# A Nanobody Against an S23 Ribosomal Protein

A methionine lies on a helical face of the S23 ribosomal protein from Cytophagales, offering a binder its flexible, sulfur-bearing side chain. It belongs to a site where leucines, isoleucines and alanines mingle with charged residues, and this site is our nanobody's target.

Target sequence: MAKVEQFEDLIVWQEGLAQAIGIYKLLADCKDYSLRDQMRRSSVSVPSNIAEGFERHANKEFIRFLRIAKGSNGELRTQIHLAVAVNLLDAETGQALIAKSRVISSMLQNLIKTRLERF

Starting nanobody: EVQLVESGGRLVRTGGSLRLSCAASGFTISDADMGWFRQAPGKEREVVAAIFRFSGGTWHADFVKGRFTISRDNAKNTVYLQMNSLKPEDTAVYYCAAFVYPIVGGRLKLFPYWGQGTQVTVSS

Computed backbone of the complex, before any changes:
């Protein structure tokens, strides 16, 4: 296992970033600017809050920001459901994004539990 | 055509070991996020482990950490789940999943693919 010395070493941060990149690219031609921008903002908040919590160098703050990141991920997943329902995303892409978002939520939950139990 | 074919599920005793395989065709596994999920009777499908295209890293759920290991063989286009120290609560249908990013009509898309599942049963 790689040593975690900076937030860029966290797989959940890396995959949060990958999710945000995907949201930007998959919505590049979306003409509903309001929903697109909201989805992009929610997706950016996930890795951003992980990074901010890490940089505070206090376990309580890290847990707090991991919970905020998980909340932003839930907001994004809601917006993905909406985008499919209003035909801004096809159903297959939406289902893939929902499944991947749930994996990130699981990663965040496990990290939160680890920080609560061991730090 | 994208296909995922799981194999290796069977009945084993508590404490035993098993290796599941997921042979992929129609895409290159290093270009996809790959994962193992499981579903026990009466429960929702849950992620067990993943290997990610972006980071190249692996992740394992806490309930299997230290006991299960996801890996891949790019030459065989196959993903594995090595399962050690098996417990009765590991009894489930195990599914391989791929999340693939093709370019379709000049546009990036994302598609989910699931295998048919392989049954793992752990007896007392």
């Amino acid at each position: 296992m790689a040593k975690v010395e900076q937030f860029e070493d966290l797989i959940v941060w890396q995959e949060g970033l990958a999710q945000a990149i995907g949201i930007y690219k998959l919505l590049a031609d979306c003409k509903d600017y309001s929903l697109r921008d909201q989805m992009r903002r929610s997706s950016v908040s996930v890795p951003s809050n992980i990074a901010e919590g890490f940089e505070r160098h206090a376990n309580k703050e890290f847990i707090r920001f991991l919970r905020i990141a998980k909340g932003s991920n839930g907001e994004l997943r809601t917006q993905i459901h909406l985008a499919v329902a209003v035909n801004l995303l096809d159903a297959e892409t939406g289902q893939a994004l929902i499944a991947k978002s749930r994996v990130i939520s699981s990663m965040l939950q496990n990290l939160i539990k680890t920080r609560l139990e061991r730090f | 055509e994208v296909q995922l074919v799981e194999s290796g599920g069977r009945l084993v005793r508590t404490g035993g070991s098993l290796r599941l395989s997921c042979a992929a065709s129609g895409f290159t596994i290093s270009d996809a996020d790959m994962g193992w999920f499981r579903q026990a009777p009466g429960k929702e499908r849950e992620v067990v482990a993943a290997i990610f295209r972006f980071s190249g890293g692996t992740w394992h759920a806490d309930f299997v950490k230290g006991r299960f290991t996801i890996s891949r063989d790019n030459a065989k286009n196959t993903v594995y789940l090595q399962m050690n120290s098996l417990k009765p609560e590991d009894t489930a249908v195990y599914y391989c999943a791929a999340f693939v990013y093709p370019i379709v009509g000049g546009r990036l898309k994302l598609f989910p693919y699931w295998g048919q599942g392989t049954q793992v049963t752990v007896s007392s």

Every structure and outcome here comes from computation, and none from a binding measurement. Residues are numbered sequentially along each chain, without an antibody numbering scheme.

In the starting model, that methionine, target M107, meets F52 and W59 of the binder's CDR2 loop. The binder's CDR3 loop covers target L26, A96 and L97, while binder D33 forms a salt bridge with target K100. Each variant is built on the current lead and compared with it.

## The CDR3 loop

Q: What does Y101P, a proline in place of a CDR3 tyrosine, do?

A: Predicted affinity decreases sharply, and the starting design remains the lead. The tyrosine only grazes target K100, yet the proline variant cannot be placed reliably on the target. Proline restricts the backbone and lacks an amide hydrogen, so it may distort the loop.

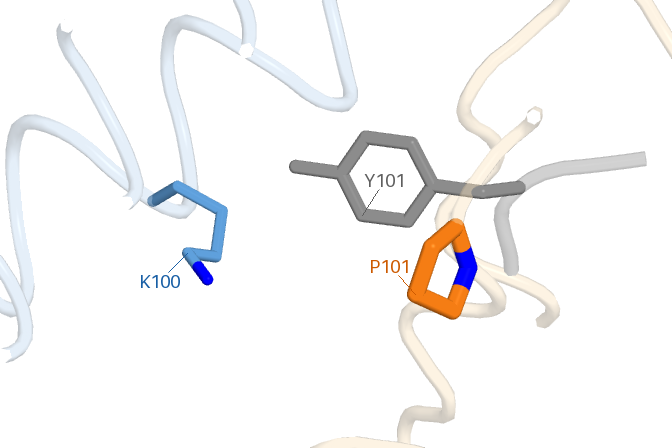
Y101P near target K100, with the old side chain in gray, the new one in orange and the target in blue. These views use one predicted model apiece and draw its polar contacts as dashes; the text follows the consensus of the predictions, so the two can differ.

Q: How does P102L, at the next position, fare?

A: Computed binding goes up, and this variant becomes the current lead. Neither proline nor leucine holds a steady contact with the target. However, binder Y101 now rests against target L26, and binder K109 trades its salt bridge with target D90 for simple packing. The benefit may be indirect, with the loop settling differently once freed of this proline.

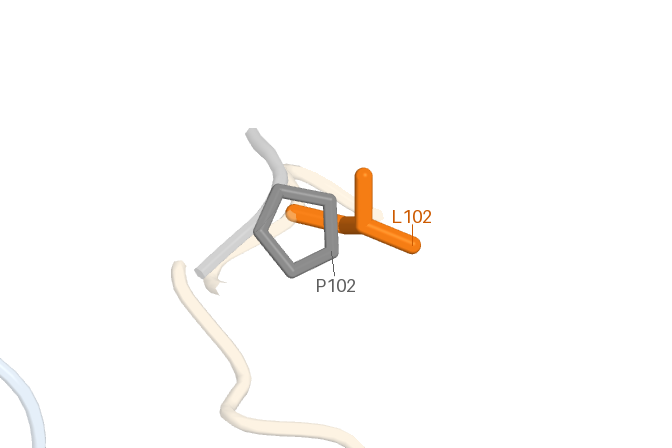
P102L, with no target residue near enough to be drawn.

Q: What happens when L110Q puts a polar amide into CDR3?

A: Predicted affinity decreases, so leucine stays. Binder L110 nestles against target L26, A96 and L97. Glutamine preserves the backbone hydrogen bonding to target T93 but packs only against A96. Binder F99 also loses target K100, and binder P112 loses target A96. An amide is probably a poor match for this nonpolar patch.

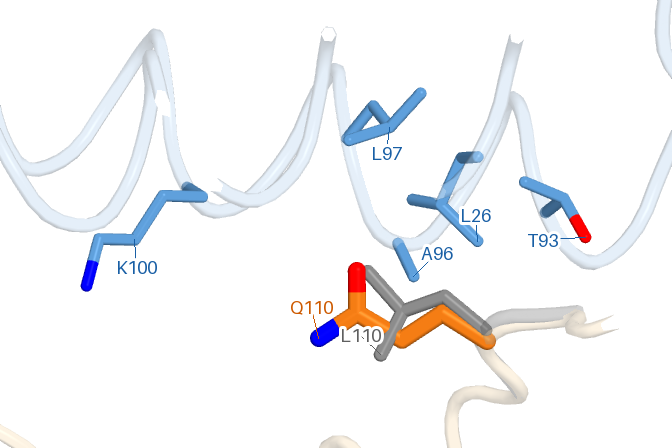
L110Q with target L26, T93, A96, L97 and K100.

Q: And L108S, which swaps a nearby leucine for serine?

A: Computed binding goes down, and the mutation is dropped. The leucine lies against target K25 and L26, whereas serine scarcely reaches L26. Binder R107 gains a salt bridge to target D29, but binder K109 comes away from target D90. The likely cost is lost nonpolar contact, which even a lysine can supply through its hydrocarbon stem.

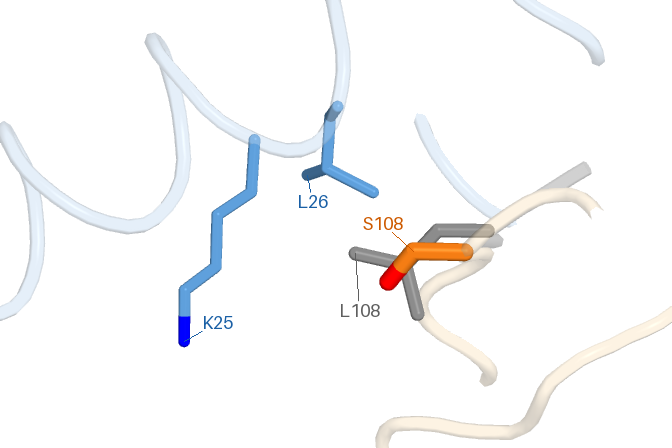
L108S beside target K25 and L26.

## CDR2 aromatics and CDR3 leucines

Q: What follows from W59S, which replaces a CDR2 tryptophan with serine?

A: Predicted affinity is essentially unchanged, and the lead keeps tryptophan. The large ring spans target S106, M107 and N110, while serine retains only M107. Binder S55 picks up packing against target E15, which might offset some of the loss. In this lead, the ring's extra reach appears dispensable.

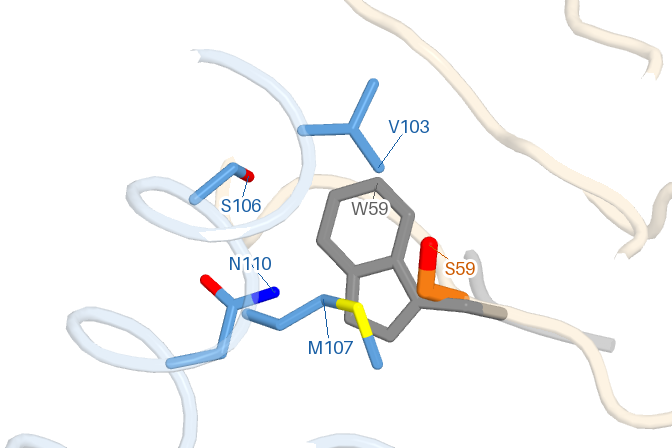
W59S with target V103, S106, M107 and N110.

Q: Back in CDR3, how does the aromatic ring of L110F compare with leucine?

A: Computed binding goes down, and the lead is unchanged. Phenylalanine still meets target L26, A96 and L97 and keeps a backbone hydrogen bond to target T93. What disappears is the direct backbone-to-backbone bond with T93, along with the contact between binder F99 and target K100. The bulkier ring may nudge the loop out of position.

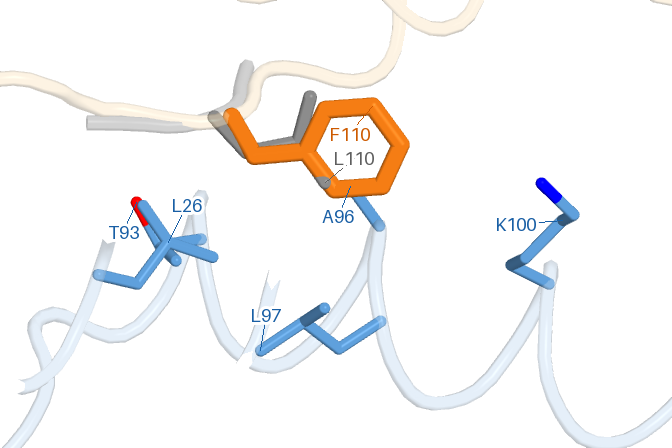
L110F among target L26, T93, A96, L97 and K100.

Q: What about the opposite exchange, F52L, in CDR2?

A: There is a large decrease in predicted affinity, so phenylalanine stays. Its ring touches target I11, E15, V103 and M107, bridging helical segments far apart in sequence. Leucine holds only E15 and M107. Binder F54 also loses target L17 and I21, and binder F99 loses target K100, although binder S55 and W59 gain some packing. The ring seems to seat the surrounding interface as well as filling its own space.

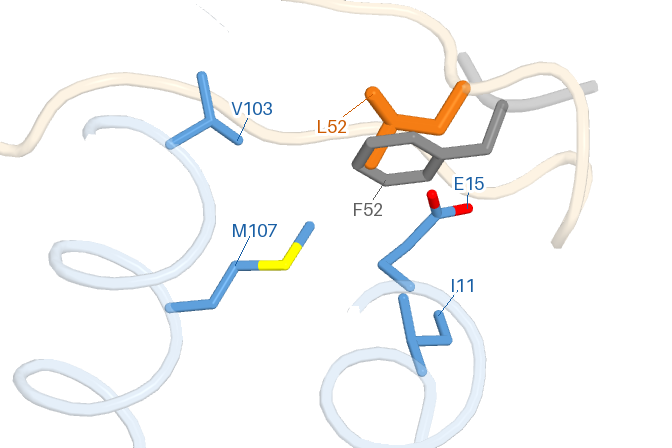
F52L with target I11, E15, V103 and M107.

Q: How does CDR3 respond to a negative charge from L108D?

A: Computed binding goes down, and the variant is set aside. Aspartate could in principle pair with target K25, but it only brushes K25 and L26, where leucine packs. As with serine, binder R107 gains a salt bridge to target D29 while binder K109 loses target D90. Both results suggest that a short polar side chain cannot replace leucine's nonpolar reach.

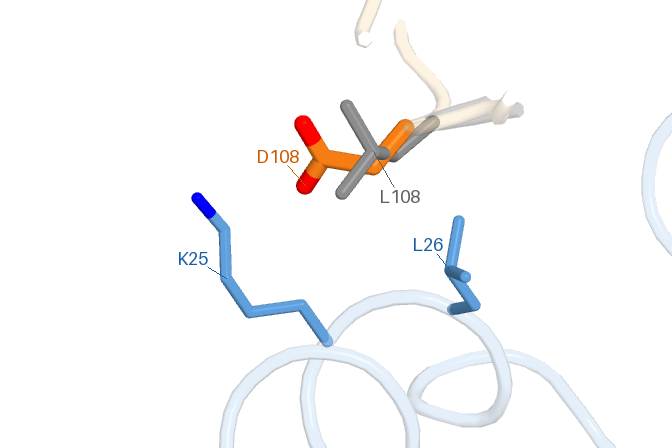
L108D beside target K25 and L26.

Q: What is the effect of F54L, at another CDR2 phenylalanine?

A: Predicted affinity holds roughly steady, and the lead retains F54. The ring lies along target Q14, L17, A18 and I21, while leucine keeps only A18. Binder S55 also loses its backbone hydrogen bond to target E15. The contacts do not explain why these losses cost so little.

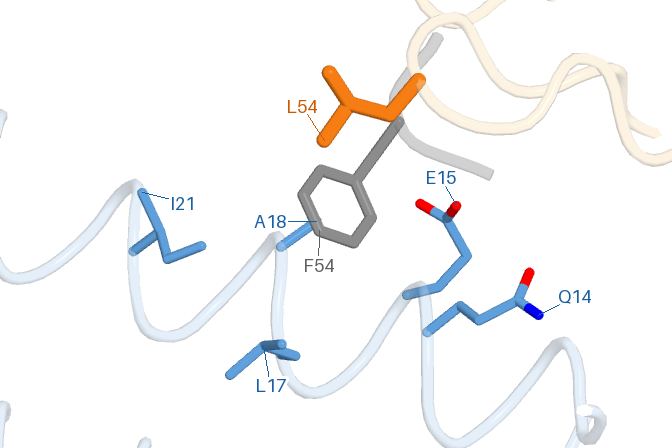
F54L with target Q14, E15, L17, A18 and I21.

Q: What if L110R brings arginine into CDR3?

A: Computed binding goes down steeply, and leucine is kept. The leucine's fit against target L26, A96 and L97 gives way to a complex too uncertain to interpret. A plausible reason is that a long, charged side chain must shed water to enter this nonpolar patch and gets little in return.

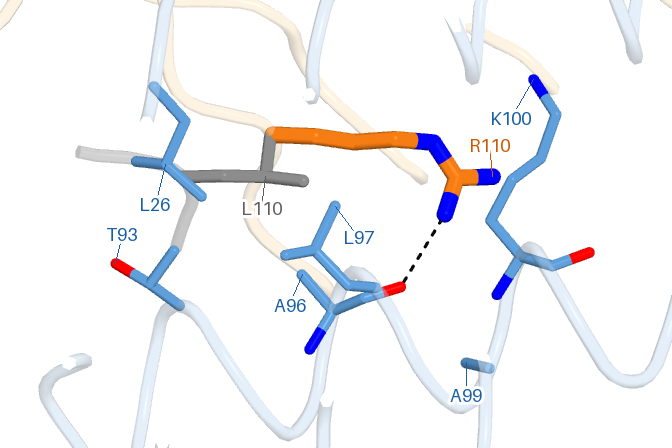
L110R with target L26, T93, A96, L97, A99 and K100.

## Side chains facing target L26, D90 and M107

Q: Does Y101W, a larger aromatic in CDR3, change the prediction?

A: Computed binding stays about level, so the lead keeps tyrosine. Tryptophan preserves the contact with target L26 and adds target G22, whose lack of a side chain leaves room for a ring. Meanwhile, binder L108 and L110 both lose their packing on L26, so the gain and losses may cancel.

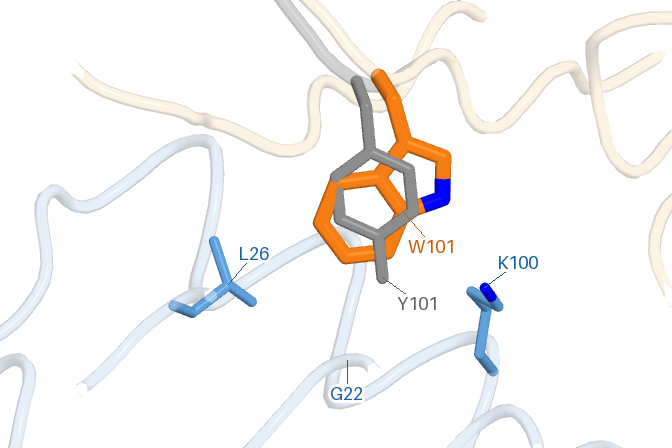
Y101W near target G22, L26 and K100.

Q: What comes of K109N, between the binder's L108 and L110?

A: Predicted affinity decreases, and lysine remains. It rests against target D90, whereas the shorter, neutral asparagine merely skims target L26, D90 and T93. Binder L110 loses its backbone-to-backbone bond with T93 and binder F99 loses target K100, despite some new packing by CDR2. Lysine's length, its charge or both may help hold this stretch in place.

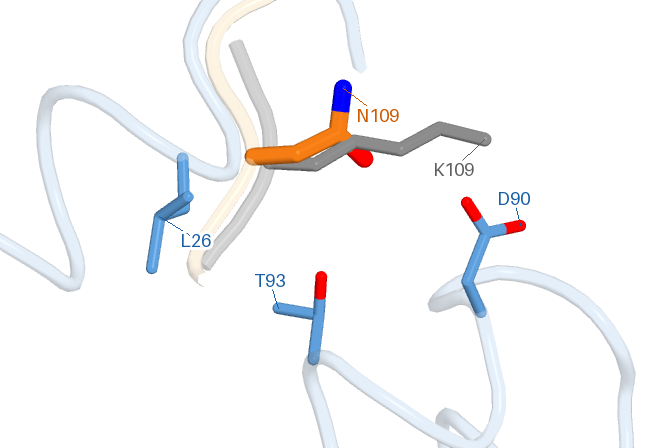
K109N with target L26, D90 and T93.

Q: In CDR2, how does leucine perform in W59L?

A: Predicted affinity hardly moves, and the mutation is not carried forward. Leucine keeps the tryptophan's contacts with target S106 and M107, gives up N110 and gains V103. Binder S55 adds packing against target I11 and E15. A medium-sized nonpolar side chain apparently offers a different but comparable fit.

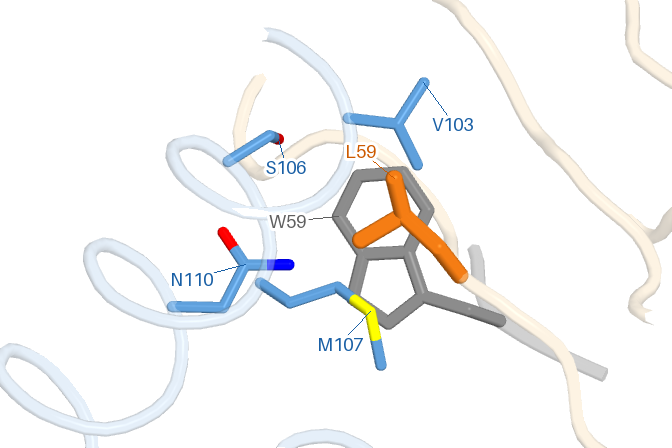
W59L with target V103, S106, M107 and N110.

Q: What happens when Y101F removes the hydroxyl from the CDR3 tyrosine?

A: Computed binding is much the same, leaving the lead as it is. Phenylalanine leans on target L26 just as tyrosine does, and no other contact changes. The hydroxyl seems to contribute little, which agrees with the tolerance for tryptophan here.

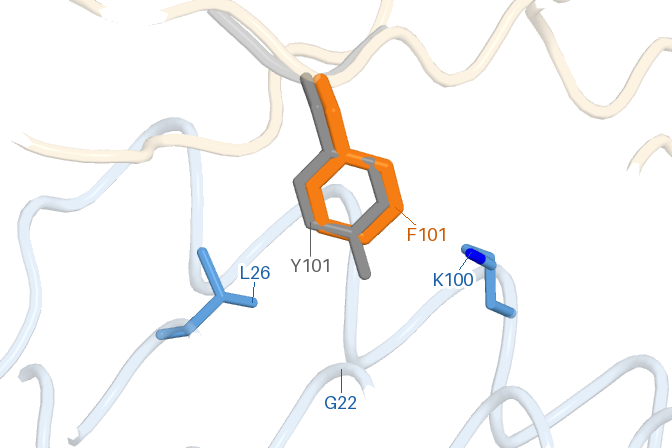
Y101F near target G22, L26 and K100.

## The target's helical stretch from E92 to K113

Q: What does P112L do, farther along CDR3?

A: Predicted affinity increases, making P102L+P112L the current lead. Proline touches target E92 and A96, while leucine touches only A96. In the framework, binder D62 gains a backbone hydrogen bond to target N110, and in CDR3, binder L110 loses its backbone-to-backbone bond with target T93. These contacts do not clearly account for the gain. Removing proline's constraint may let the whole nanobody sit a little differently.

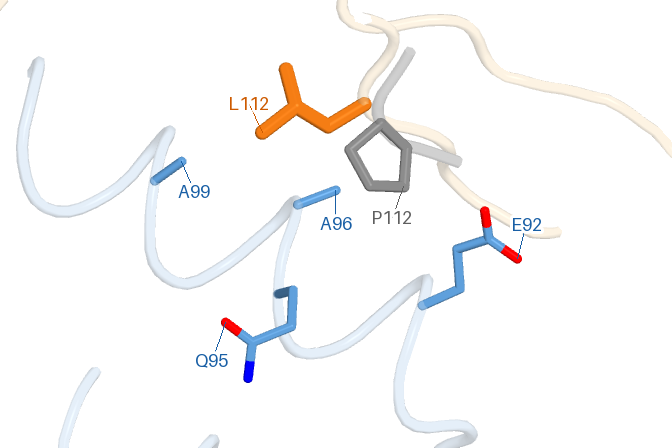
P112L with target E92, Q95, A96 and A99.

Q: And F111Y, which adds a hydroxyl to the neighboring ring?

A: There is no appreciable change in computed binding, and phenylalanine stays. Either ring lies against target E92. The hydroxyl makes no new hydrogen bond to the target, so it may simply face water.

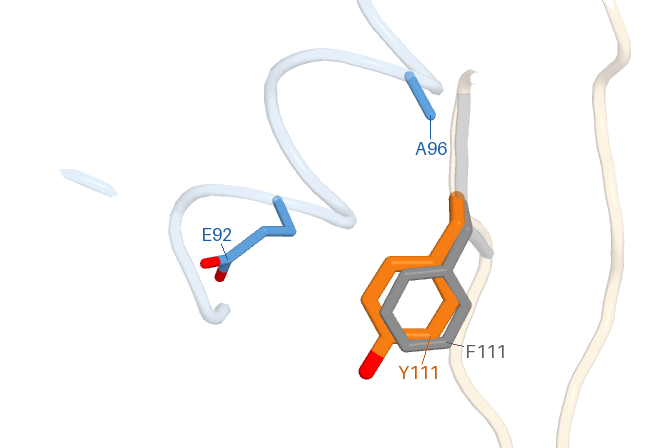
F111Y beside target E92 and A96.

Q: How does the current lead take W59V in CDR2?

A: Predicted affinity decreases, so tryptophan is retained. Valine keeps target M107 but loses S106 and N110. In the framework, binder F37 loses target V103, and binder D62 stops packing on target N110 while gaining a salt bridge to target K113. Small size alone is an unlikely cause, since serine gives up the same direct contacts without penalty in the earlier lead. Valine's branching near the backbone, or the different lead, may matter.

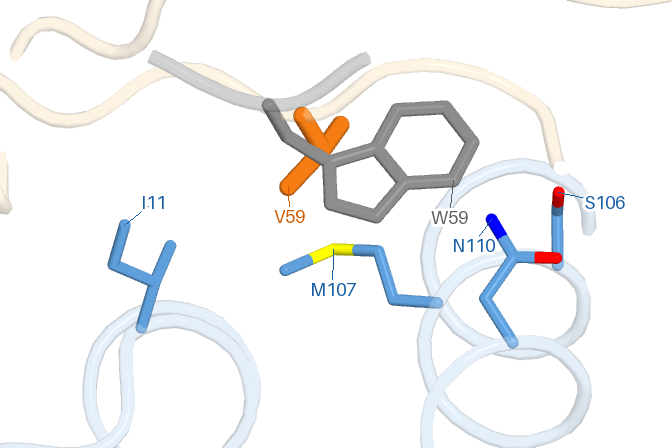
W59V with target I11, S106, M107 and N110.

Q: What does L110F do now that P112L is present?

A: Computed binding stays about the same, and the lead keeps leucine. Phenylalanine preserves the packing against target L26, A96 and L97 and the backbone hydrogen bond to target T93, and it also packs against T93. The backbone-to-backbone bond that this mutation removes from the earlier lead is already absent, which may explain why the ring is now tolerated.

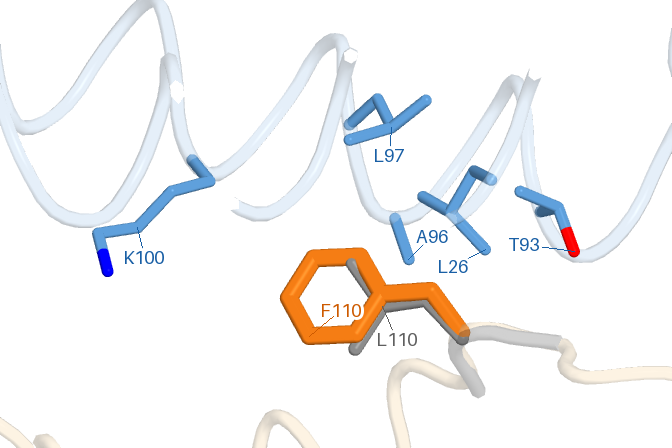
L110F with target L26, T93, A96, L97 and K100.

## The whole interface

The best design overall is P102L+P112L. Its predicted affinity is far higher than that of the starting nanobody, and its interface is modelled with confidence.

Final nanobody: EVQLVESGGRLVRTGGSLRLSCAASGFTISDADMGWFRQAPGKEREVVAAIFRFSGGTWHADFVKGRFTISRDNAKNTVYLQMNSLKPEDTAVYYCAAFVYLIVGGRLKLFLYWGQGTQVTVSS

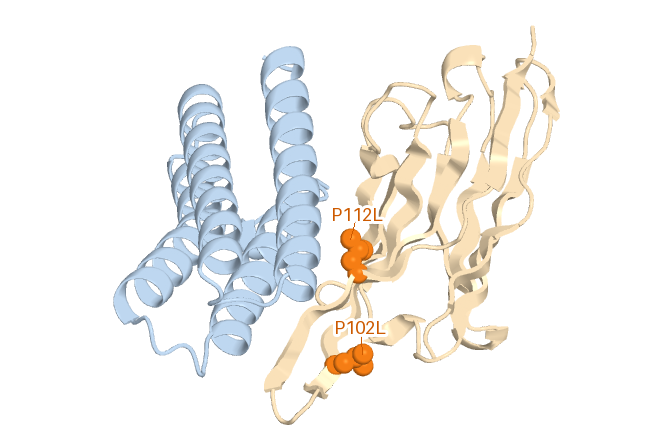
The final complex, with the target in pale blue, the binder in pale orange and the side chains changed by P102L+P112L as orange spheres.

The predictions favor a binder that covers two nonpolar areas of this target. Around target I11, V103 and M107, they favor the aromatic ring of binder F52, for which leucine is a poor substitute. Around target L26, A96 and L97, they favor a nonpolar side chain at binder position 110, with leucine dependable and phenylalanine acceptable only in the lead carrying P112L. Binder L108 extends that cover across target K25 and L26, and binder K109 reaches target D90.

They also favor leucine over proline at binder positions 102 and 112, probably for reasons of loop shape more than direct contact. Other binder positions allow some freedom: 101 accepts each aromatic tried, 111 takes phenylalanine or tyrosine, and 54 takes phenylalanine or leucine. Position 59 tolerates serine or leucine, at least before P112L is added.

The binder changes to avoid, according to these predictions, are proline at 101, leucine at 52 and arginine at 110 above all, followed by glutamine at 110, short polar residues at 108, asparagine at 109 and valine at 59.